# Shaping an antibody Fv against a Geobacteraceae ribosome-associated protein

How does an antibody take hold of a surface that is comfortable in water? The target, a ribosome-associated protein from Geobacteraceae, presents short strands and loops where acidic and basic side chains mingle with a few nonpolar ones. Covering such a site displaces water from polar groups, and a binder has to make up that cost.

Target sequence: MKIDTDYIKLDSFLKMVDVASSGGEAKVLIATGAVRVNGAEEKRRGRKLYPGDRVDAAGETFLVEGPSHGEADVP

Starting Fv: VH: QVQLQQSAAELARPGASVKMSCKASGYTVDYHPIHWIKQRPGQGLEWIGYIIPEEDYTEYNQKFRDKTTLTADKSSSTAYMQLSSLTSEDSAVYYCARSTEGGSAGDYWGQGTLVTVSA VL: QAVVTQESALTTSPGETVTLTCRSSTGAVEDDDGVNWVQEKPDHLFTGLIGGTSNRVPGVPARFSGSLIGDKAALTITGAQTEDEAIYFCALRGNGLHVFGGGTKLTVL

Co-folded model of the target and the binder:
Amino acid sequence: MKIDTDYIKLDSFLKMVDVASSGGEAKVLIATGAVRVNGAEEKRRGRKLYPGDRVDAAGETFLVEGPSHGEADVP
Amino acid sequence: QVQLQQSAAELARPGASVKMSCKASGYTVDYHPIHWIKQRPGQGLEWIGYIIPEEDYTEYNQKFRDKTTLTADKSSSTAYMQLSSLTSEDSAVYYCARSTEGGSAGDYWGQGTLVTVSA
Amino acid sequence: QAVVTQESALTTSPGETVTLTCRSSTGAVEDDDGVNWVQEKPDHLFTGLIGGTSNRVPGVPARFSGSLIGDKAALTITGAQTEDEAIYFCALRGNGLHVFGGGTKLTVL
């Protein structure tokens, strides 16, 4: 999932990837321990996510991607 | 045991290219970024970039974007860095390092590959 | 561009407690700034010590601990030993980049 900033907060990221429909839903999901960042449980909704970070939520895995990632994807 | 084994020293002429390797073992080469770091004599450490082999995803320090190409072969658990258009400024020791669990560079380091560029 | 500042040199004695610090030019170091501490010994031998501010890399002696103290990241060696004489680098994530400090030369006399 591409971000166009230096980082994104975890609660905003969960909204961006449609795991949560609102900030309130994201807050609940994070607080219950259902979200992992880089393999570790994360309960801080304001956790900074940088390019290269991995988020596990709702049975899915999301890679945080920066604006410049496309060079490795070009065959 | 996590280990990163780097390829042998390179001697090259200005304008050439070199490609070095970093073979990982002792863990599943998947979601951990493999970082590349430059150390010149009498200088500190400069972060070049990383690759996430499972995702074929790269990020570069913009200083090195036109100098370096990071690739990986997941089947051999090997990351590669190519340096192009070599100059004397590229003479350095180059390290690969595995990302820490918190996403920072360098819990396990390779032994380094010395690159010497001379006319 | 962020600058990461460390003490250039520190001297301690065997058995003493010494603390190395790591400061960012962009503001206070936070727990999610990707703090990493690395030891360099002679012949370019790099060993990761601490990741994620305080998490010891497996196999690292318990005398090494990481923390945040005020606005800085810190590496504390409790009961320094002669083999701890080395150069210590910190690394931070700032603005999507990884930045190394200049390194602290620790002398153990």

All structures and changes in binding described here are computed predictions, not measurements. Numbering runs sequentially along each chain. Antibody residues are marked VH or VL, and unmarked residues belong to the target. Each mutant is compared with the template, the best design up to that point.

## 1. What does VH Y57->F do to the starting design?

This mutation removes a hydroxyl from CDR-H2. The starting Fv cannot be placed reliably on the target, so the tyrosine has no known partners.

The modelled interface deteriorates, and the template stays. The mutant's placement is also uncertain, leaving no contacts to explain the result.

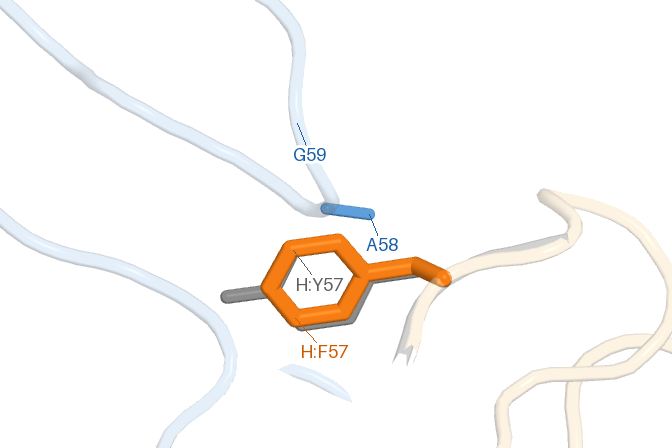
VH Y57->F near A58 and G59, with the old binder laid onto the new pose; in the close-ups the old side chain is gray, the new one orange and the target's residues blue. Each close-up shows one of several predicted models, with close polar atoms joined by dashes; a bond that most other predictions lack is treated as absent in the text.

## 2. How does VL N95->L fare?

A polar amide in CDR-L3, with no contacts that can yet be assigned, becomes a hydrocarbon of similar size.

The modelled interface is essentially unchanged, and the leucine is not kept. The Fv still lacks a dependable position, so little can be inferred.

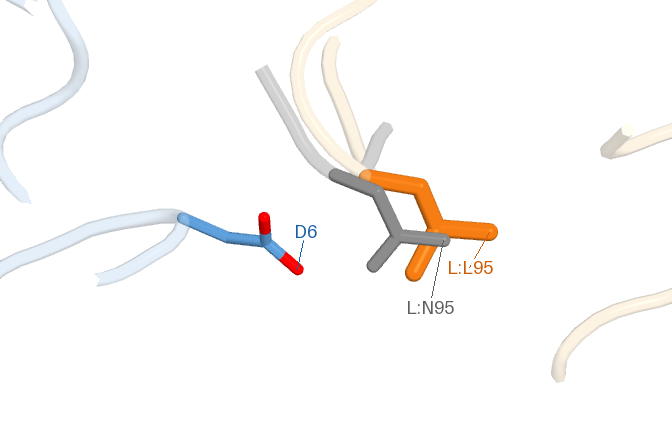
VL N95->L, shown with D6.

## 3. What follows from VH P33->Y?

This CDR-H1 proline, whose contacts are likewise unknown, has no hydrogen bond donor. Tyrosine brings one, along with an aromatic ring.

The modelled interface improves greatly, and this mutant becomes the template. The Fv now has a defined pose. VH Y33 lies against G52 and hydrogen bonds to the backbone of P51 and D53, as well as to the D53 side chain. Glycine leaves the main chain exposed, so the tyrosine probably anchors the Fv by covering this stretch while satisfying its polar groups.

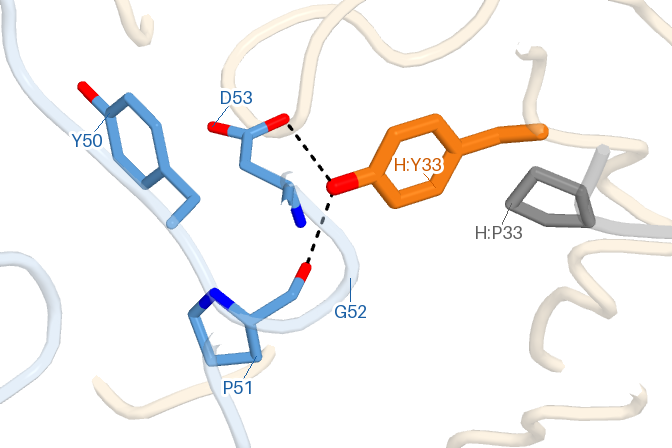
VH P33->Y, shown with Y50, P51, G52 and D53.

## 4. What is the effect of VH G103->T?

The glycine in CDR-H3 only grazes Y50. Threonine adds a small, branched side chain.

The modelled interface deteriorates, so glycine stays. VH T103 does rest against Y50, but the added contact may be worth less than the backbone freedom that glycine gives the loop.

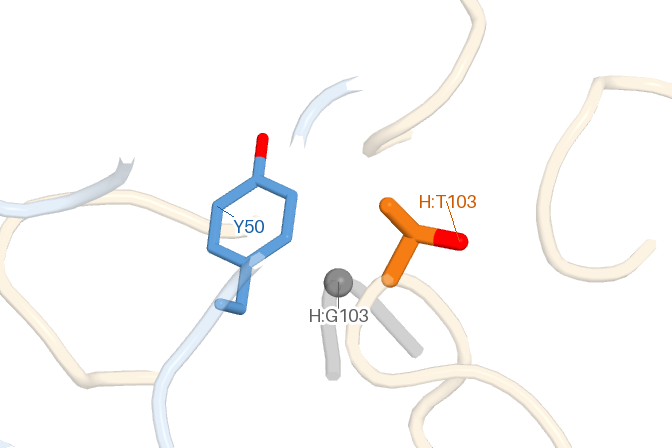
VH G103->T beside Y50.

## 5. How does the interface respond to VH E55->Y?

In CDR-H2, this glutamate forms a salt bridge with R54 and leans on L63. The mutation trades its charge for a ring.

The result is a deterioration in the modelled interface, and the template is retained. VH Y55 touches both residues, but the salt bridge is gone and the Fv moves. VH Y33 exchanges its backbone bonds to P51 and D53 for bonding to G52, and VH Y31 leaves N38. New contacts from VH E59 to P51 and VH R65 to H69 apparently do not make up for this.

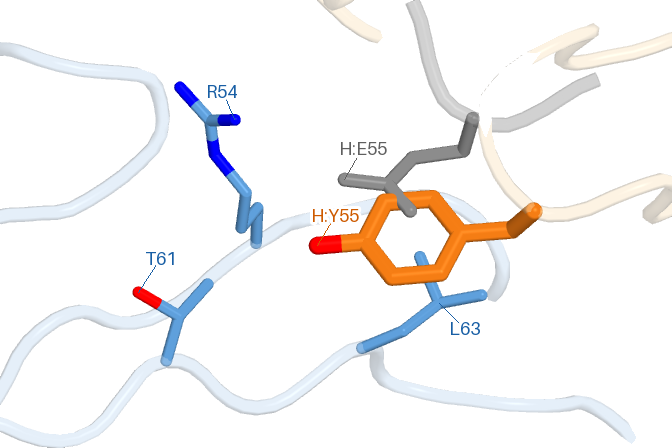
VH E55->Y, shown with R54, T61 and L63.

## 6. What do VH Y31->Q, VH Y50->F and VL G34->S do together?

VH Y31 sits against N38 and R54 and hydrogen bonds to the G52 backbone. VH Y50 bonds to the P51 backbone, while VL G34 just brushes the target's Y50.

Together they make the modelled interface deteriorate, and none is kept. VH Q31 retains only R54, VH F50 rests on G52, and VL S34 finds no lasting partner. As the Fv resettles, VH Y33 bonds to G52 and R54 instead of P51 and D53. Losing the replaced tyrosines' hydrogen bonds is a plausible cause, but no single mutation can be blamed.

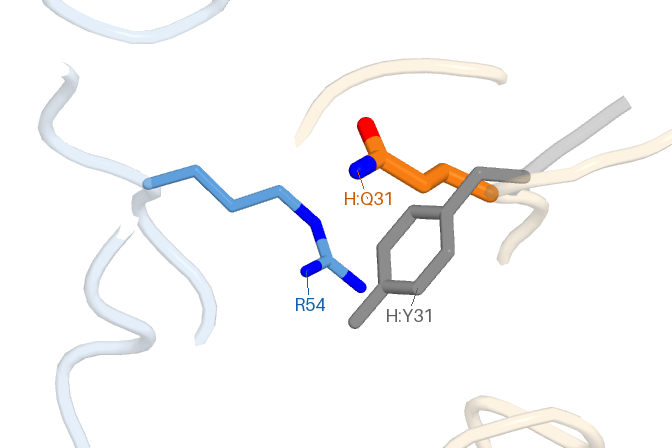
VH Y31->Q beside R54, with the old binder laid onto the new pose.

## 7. What comes of VH Y57->K?

In the template, this tyrosine contacts G52, L63, E65 and H69 and hydrogen bonds to the G66 backbone. Lysine is flexible and positively charged.

The modelled interface holds about level, and the tyrosine stays. VH K57 lies along E65 and forms a salt bridge with it. The Fv repositions, with VH Y33 and VH Y50 gaining bonds to the G52 backbone, while VH Y31 loses its hold on N38 and G52 and VH Y33 its bond to P51. Gains and losses seem to cancel.

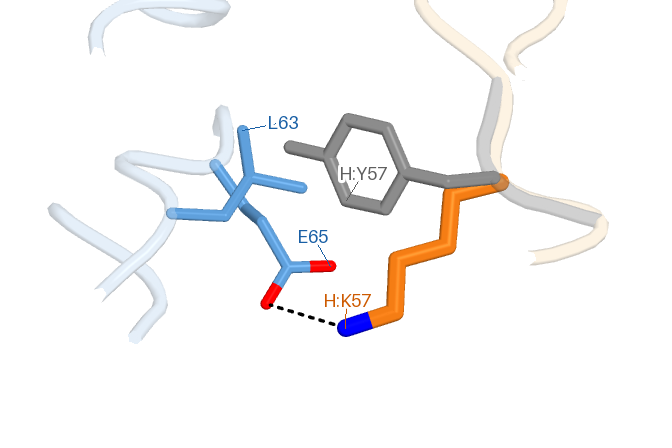
VH Y57->K with L63 and E65, the old binder laid onto the new pose.

## 8. How does VH G103->Q compare with the template?

The glycine that skims Y50 now gives way to a long, polar side chain.

The modelled interface deteriorates, and the mutation is dropped. Like threonine, glutamine reaches Y50. That such different side chains both do harm suggests the loop needs glycine's flexibility or small size.

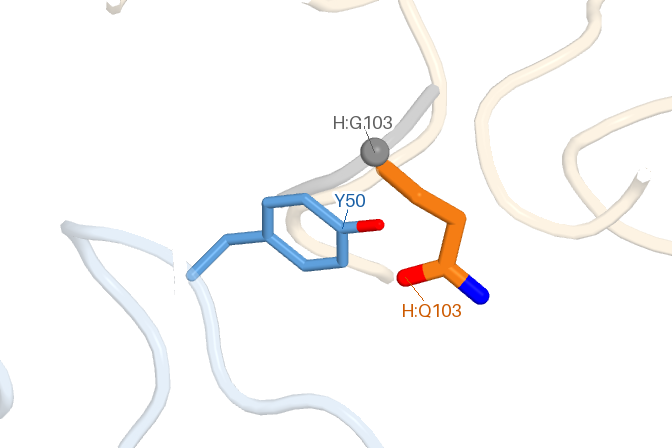
VH G103->Q beside Y50.

## 9. What happens with VH E55->Y, VH E59->W and VH E101->D?

VH E55 pairs with R54 and touches L63. VH E59, also in CDR-H2, makes only glancing contact with P51, G66, S68 and H69. In CDR-H3, VH E101 is similarly loose against N38, R47 and D53.

The modelled interface improves, and all three mutations enter the template. VH W59 settles against P51, G66 and P67, VH Y55 lies on R54 and L63, and VH D101 stays peripheral. VH Y33 switches a backbone bond from P51 to G52.

Proline rings are good partners for a broad indole, and VH E55->Y was harmful alone, so tryptophan is a plausible source of the gain. No mutant isolates it, however, and the mutations may depend on one another.

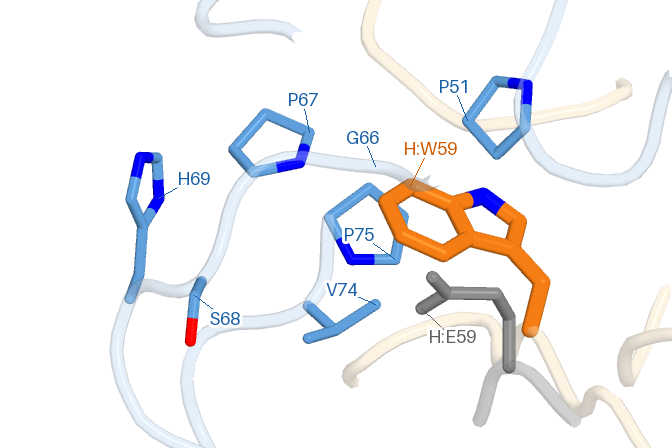
VH E59->W, shown with P51, G66, P67, S68 and H69.

## 10. What does VH Y33->L change?

This tyrosine covers G52 and D53, bonding to the backbone of both and to the D53 side chain. Leucine offers bulk without a ring or hydroxyl.

The modelled interface deteriorates sharply, so tyrosine remains. VH L33 makes no persistent contact, and the Fv slides: VH Y31 leaves N38, VH V52's predecessor position loses G52, and VH Y57 leaves P51. Despite some new contacts elsewhere, hydrophobic bulk seems no substitute for tyrosine's reach and hydrogen bonding.

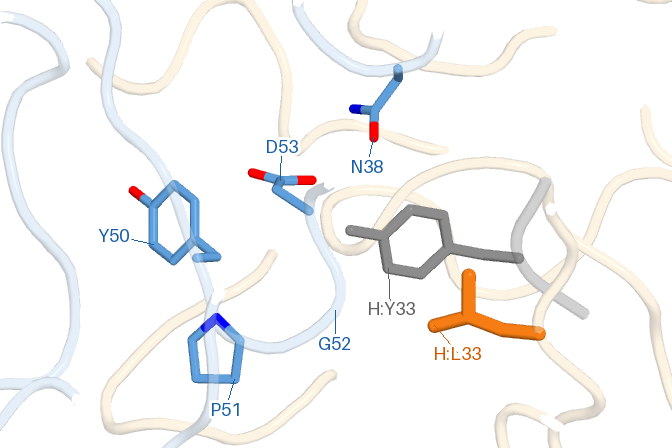
VH Y33->L, shown with N38, Y50, P51, G52 and D53.

## 11. Where do VH Y33->P, VH W59->E and VL G94->L lead?

The VH mutations restore starting residues in place of the tyrosine on G52 and D53 and the tryptophan on P51, G66 and P67. VL G94, in CDR-L3, hardly reaches D6.

A large deterioration of the modelled interface follows, and the template stands. VH P33 only brushes G52, VH E59 keeps just P51, and VL L94 has no stable partner. The displaced Fv gains salt bridges from VL E30 to K48 and VL D31 to R44, but VH Y31 and VH Y55 lose contacts. Removing VH Y33 could explain much of this, given the other mutants there, though the effects are not separated.

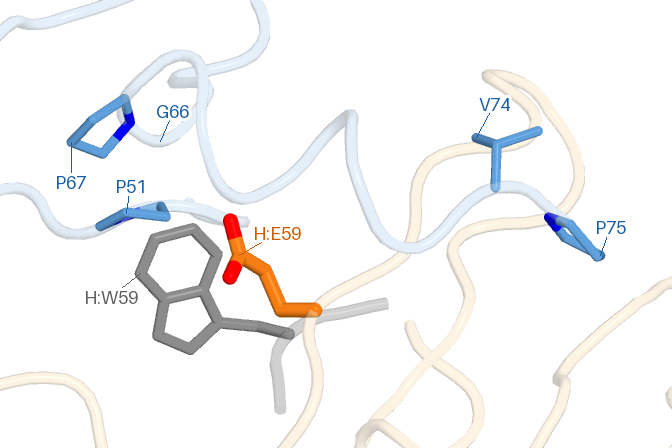
VH W59->E, shown with P51, G66 and P67.

## 12. What difference does VH I52->V make?

This CDR-H2 isoleucine rests against the target's G52. Valine is one carbon smaller.

The modelled interface improves, and valine is carried forward. It keeps the G52 contact, and the visible changes occur in CDR-L1, where VL D32 and VL D33 take over the salt bridging of K48 from VL D31. A smaller side chain may let the Fv seat more comfortably, but the local contacts do not explain the gain.

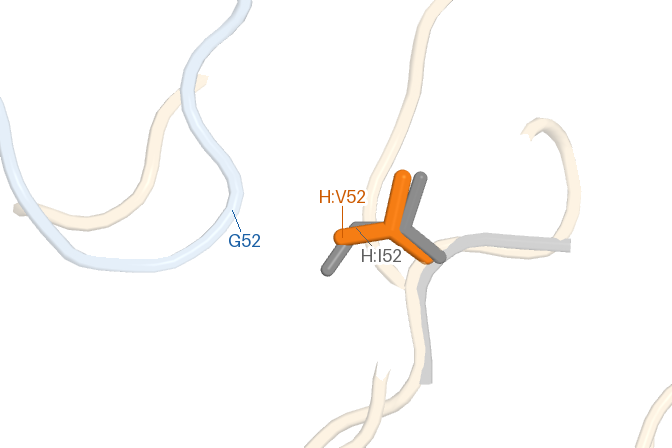
VH I52->V beside G52.

## 13. What is the result of VL N95->K?

The asparagine hydrogen bonds to D6 through its own backbone. Lysine puts a positive charge near that acid.

There is no appreciable change in the modelled interface, and asparagine stays. The backbone bond persists and no salt bridge forms. Side chain identity seems to matter little here, consistent with the earlier leucine.

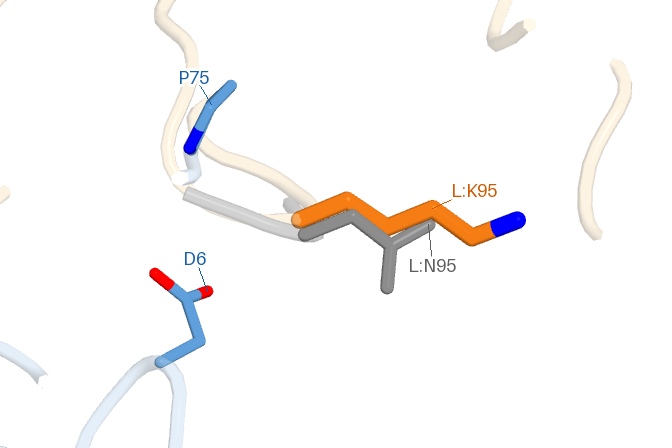
VL N95->K, shown with D6 and P75.

## 14. How do VH Y55->S, VH Y57->W and VL R93->G act in combination?

VH Y55 lies on R54 and L63. VH Y57 spans P51, G52, L63 and E65 and bonds to the G66 backbone. VL R93 rests against the target's Y50.

The modelled interface deteriorates severely, and all three are discarded. The Fv can no longer be placed with confidence. Shrinking two contacting side chains while enlarging another probably disturbs too much of the fit, but their individual shares are unknown.

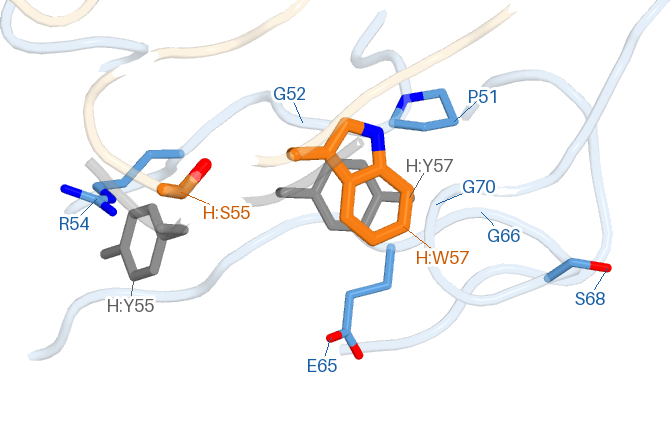
VH Y57->W and VH Y55->S, shown with P51, G52, R54, E65 and G66.

## 15. What does VH G102->A do?

This CDR-H3 glycine uses its backbone to hydrogen bond to D53. Alanine adds a methyl group.

The modelled interface comes out much the same, so the template keeps glycine. VH A102 touches Y50 but no longer shows the D53 bond, which looks like an even exchange.

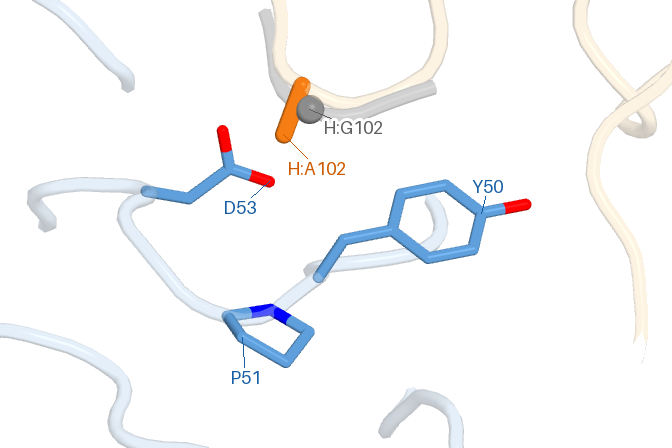
VH G102->A, shown with Y50, P51 and D53.

## 16. How does VH Y57->F fare in the current template?

The tyrosine contacts P51, G52, L63 and E65 and bonds to the G66 backbone. Only its hydroxyl is removed.

The modelled interface deteriorates, and the mutation is set aside. VH F57 keeps P51, G52 and E65 but loses L63 and the G66 bond. Since lysine broke even in an earlier template by pairing with E65, this position seems to need some polar interaction.

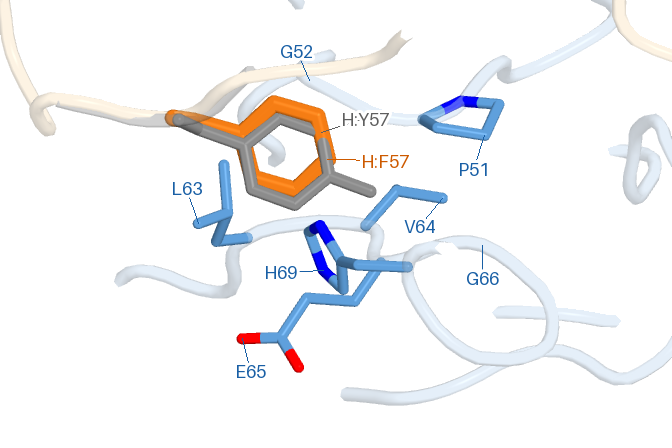
VH Y57->F, shown with P51, G52, L63, E65 and G66.

## 17. What does VL G94->L do on its own?

The glycine sits at the fringe of D6, and leucine adds nonpolar bulk.

The modelled interface neither improves nor deteriorates noticeably, and glycine is retained. VL L94 makes no consistent contact, and VL N95 loses its backbone bond to D6. This edge of the interface appears to contribute little.

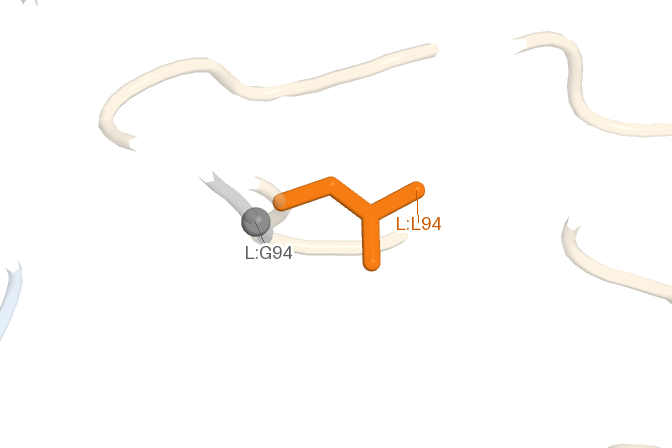
VL G94->L, with no target residue close enough to be drawn.

## What does this target want from a binder?

The best design is mutant 12, which carries VH P33->Y, I52->V, E55->Y, E59->W and E101->D. Its modelled interface is confidently placed and greatly improved over the start.

Final Fv: VH: QVQLQQSAAELARPGASVKMSCKASGYTVDYHYIHWIKQRPGQGLEWIGYIVPEYDYTWYNQKFRDKTTLTADKSSSTAYMQLSSLTSEDSAVYYCARSTDGGSAGDYWGQGTLVTVSA VL: QAVVTQESALTTSPGETVTLTCRSSTGAVEDDDGVNWVQEKPDHLFTGLIGGTSNRVPGVPARFSGSLIGDKAALTITGAQTEDEAIYFCALRGNGLHVFGGGTKLTVL

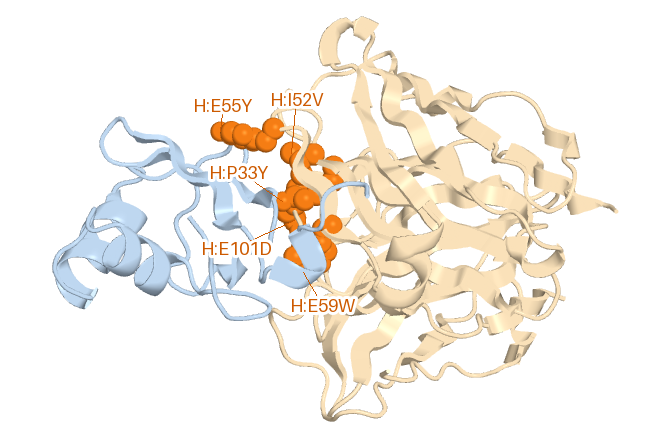
The whole final complex, with the target pale blue, the binder pale orange and the side chains that differ from the start as orange spheres.

The predictions favor aromatic side chains that also hydrogen bond, gathered around the exposed backbone of P51, G52 and D53. Tyrosine at VH 33 has the strongest support. VH Y31 and VH Y50 bond to the same stretch, though they were only changed together. VH 57 needs a polar group, with tyrosine reaching G66 and lysine a roughly equal alternative against E65.

Around this core, the models favor the small valine at VH 52 and glycine at VH 103. VH W59 against P51 and P67 and VH Y55 against R54 and L63 are supported only as part of a combination. The VL aspartates pair with K48 and VL R93 covers Y50, though neither role is tested separately, while VL 94 and VL 95 tolerate the changes tried.

The predictions argue against proline or leucine at VH 33, phenylalanine at VH 57, added bulk at VH 103, and giving up the R54 salt bridge with no other change. On this polar surface, they favor covering the backbone while keeping its hydrogen bonds satisfied.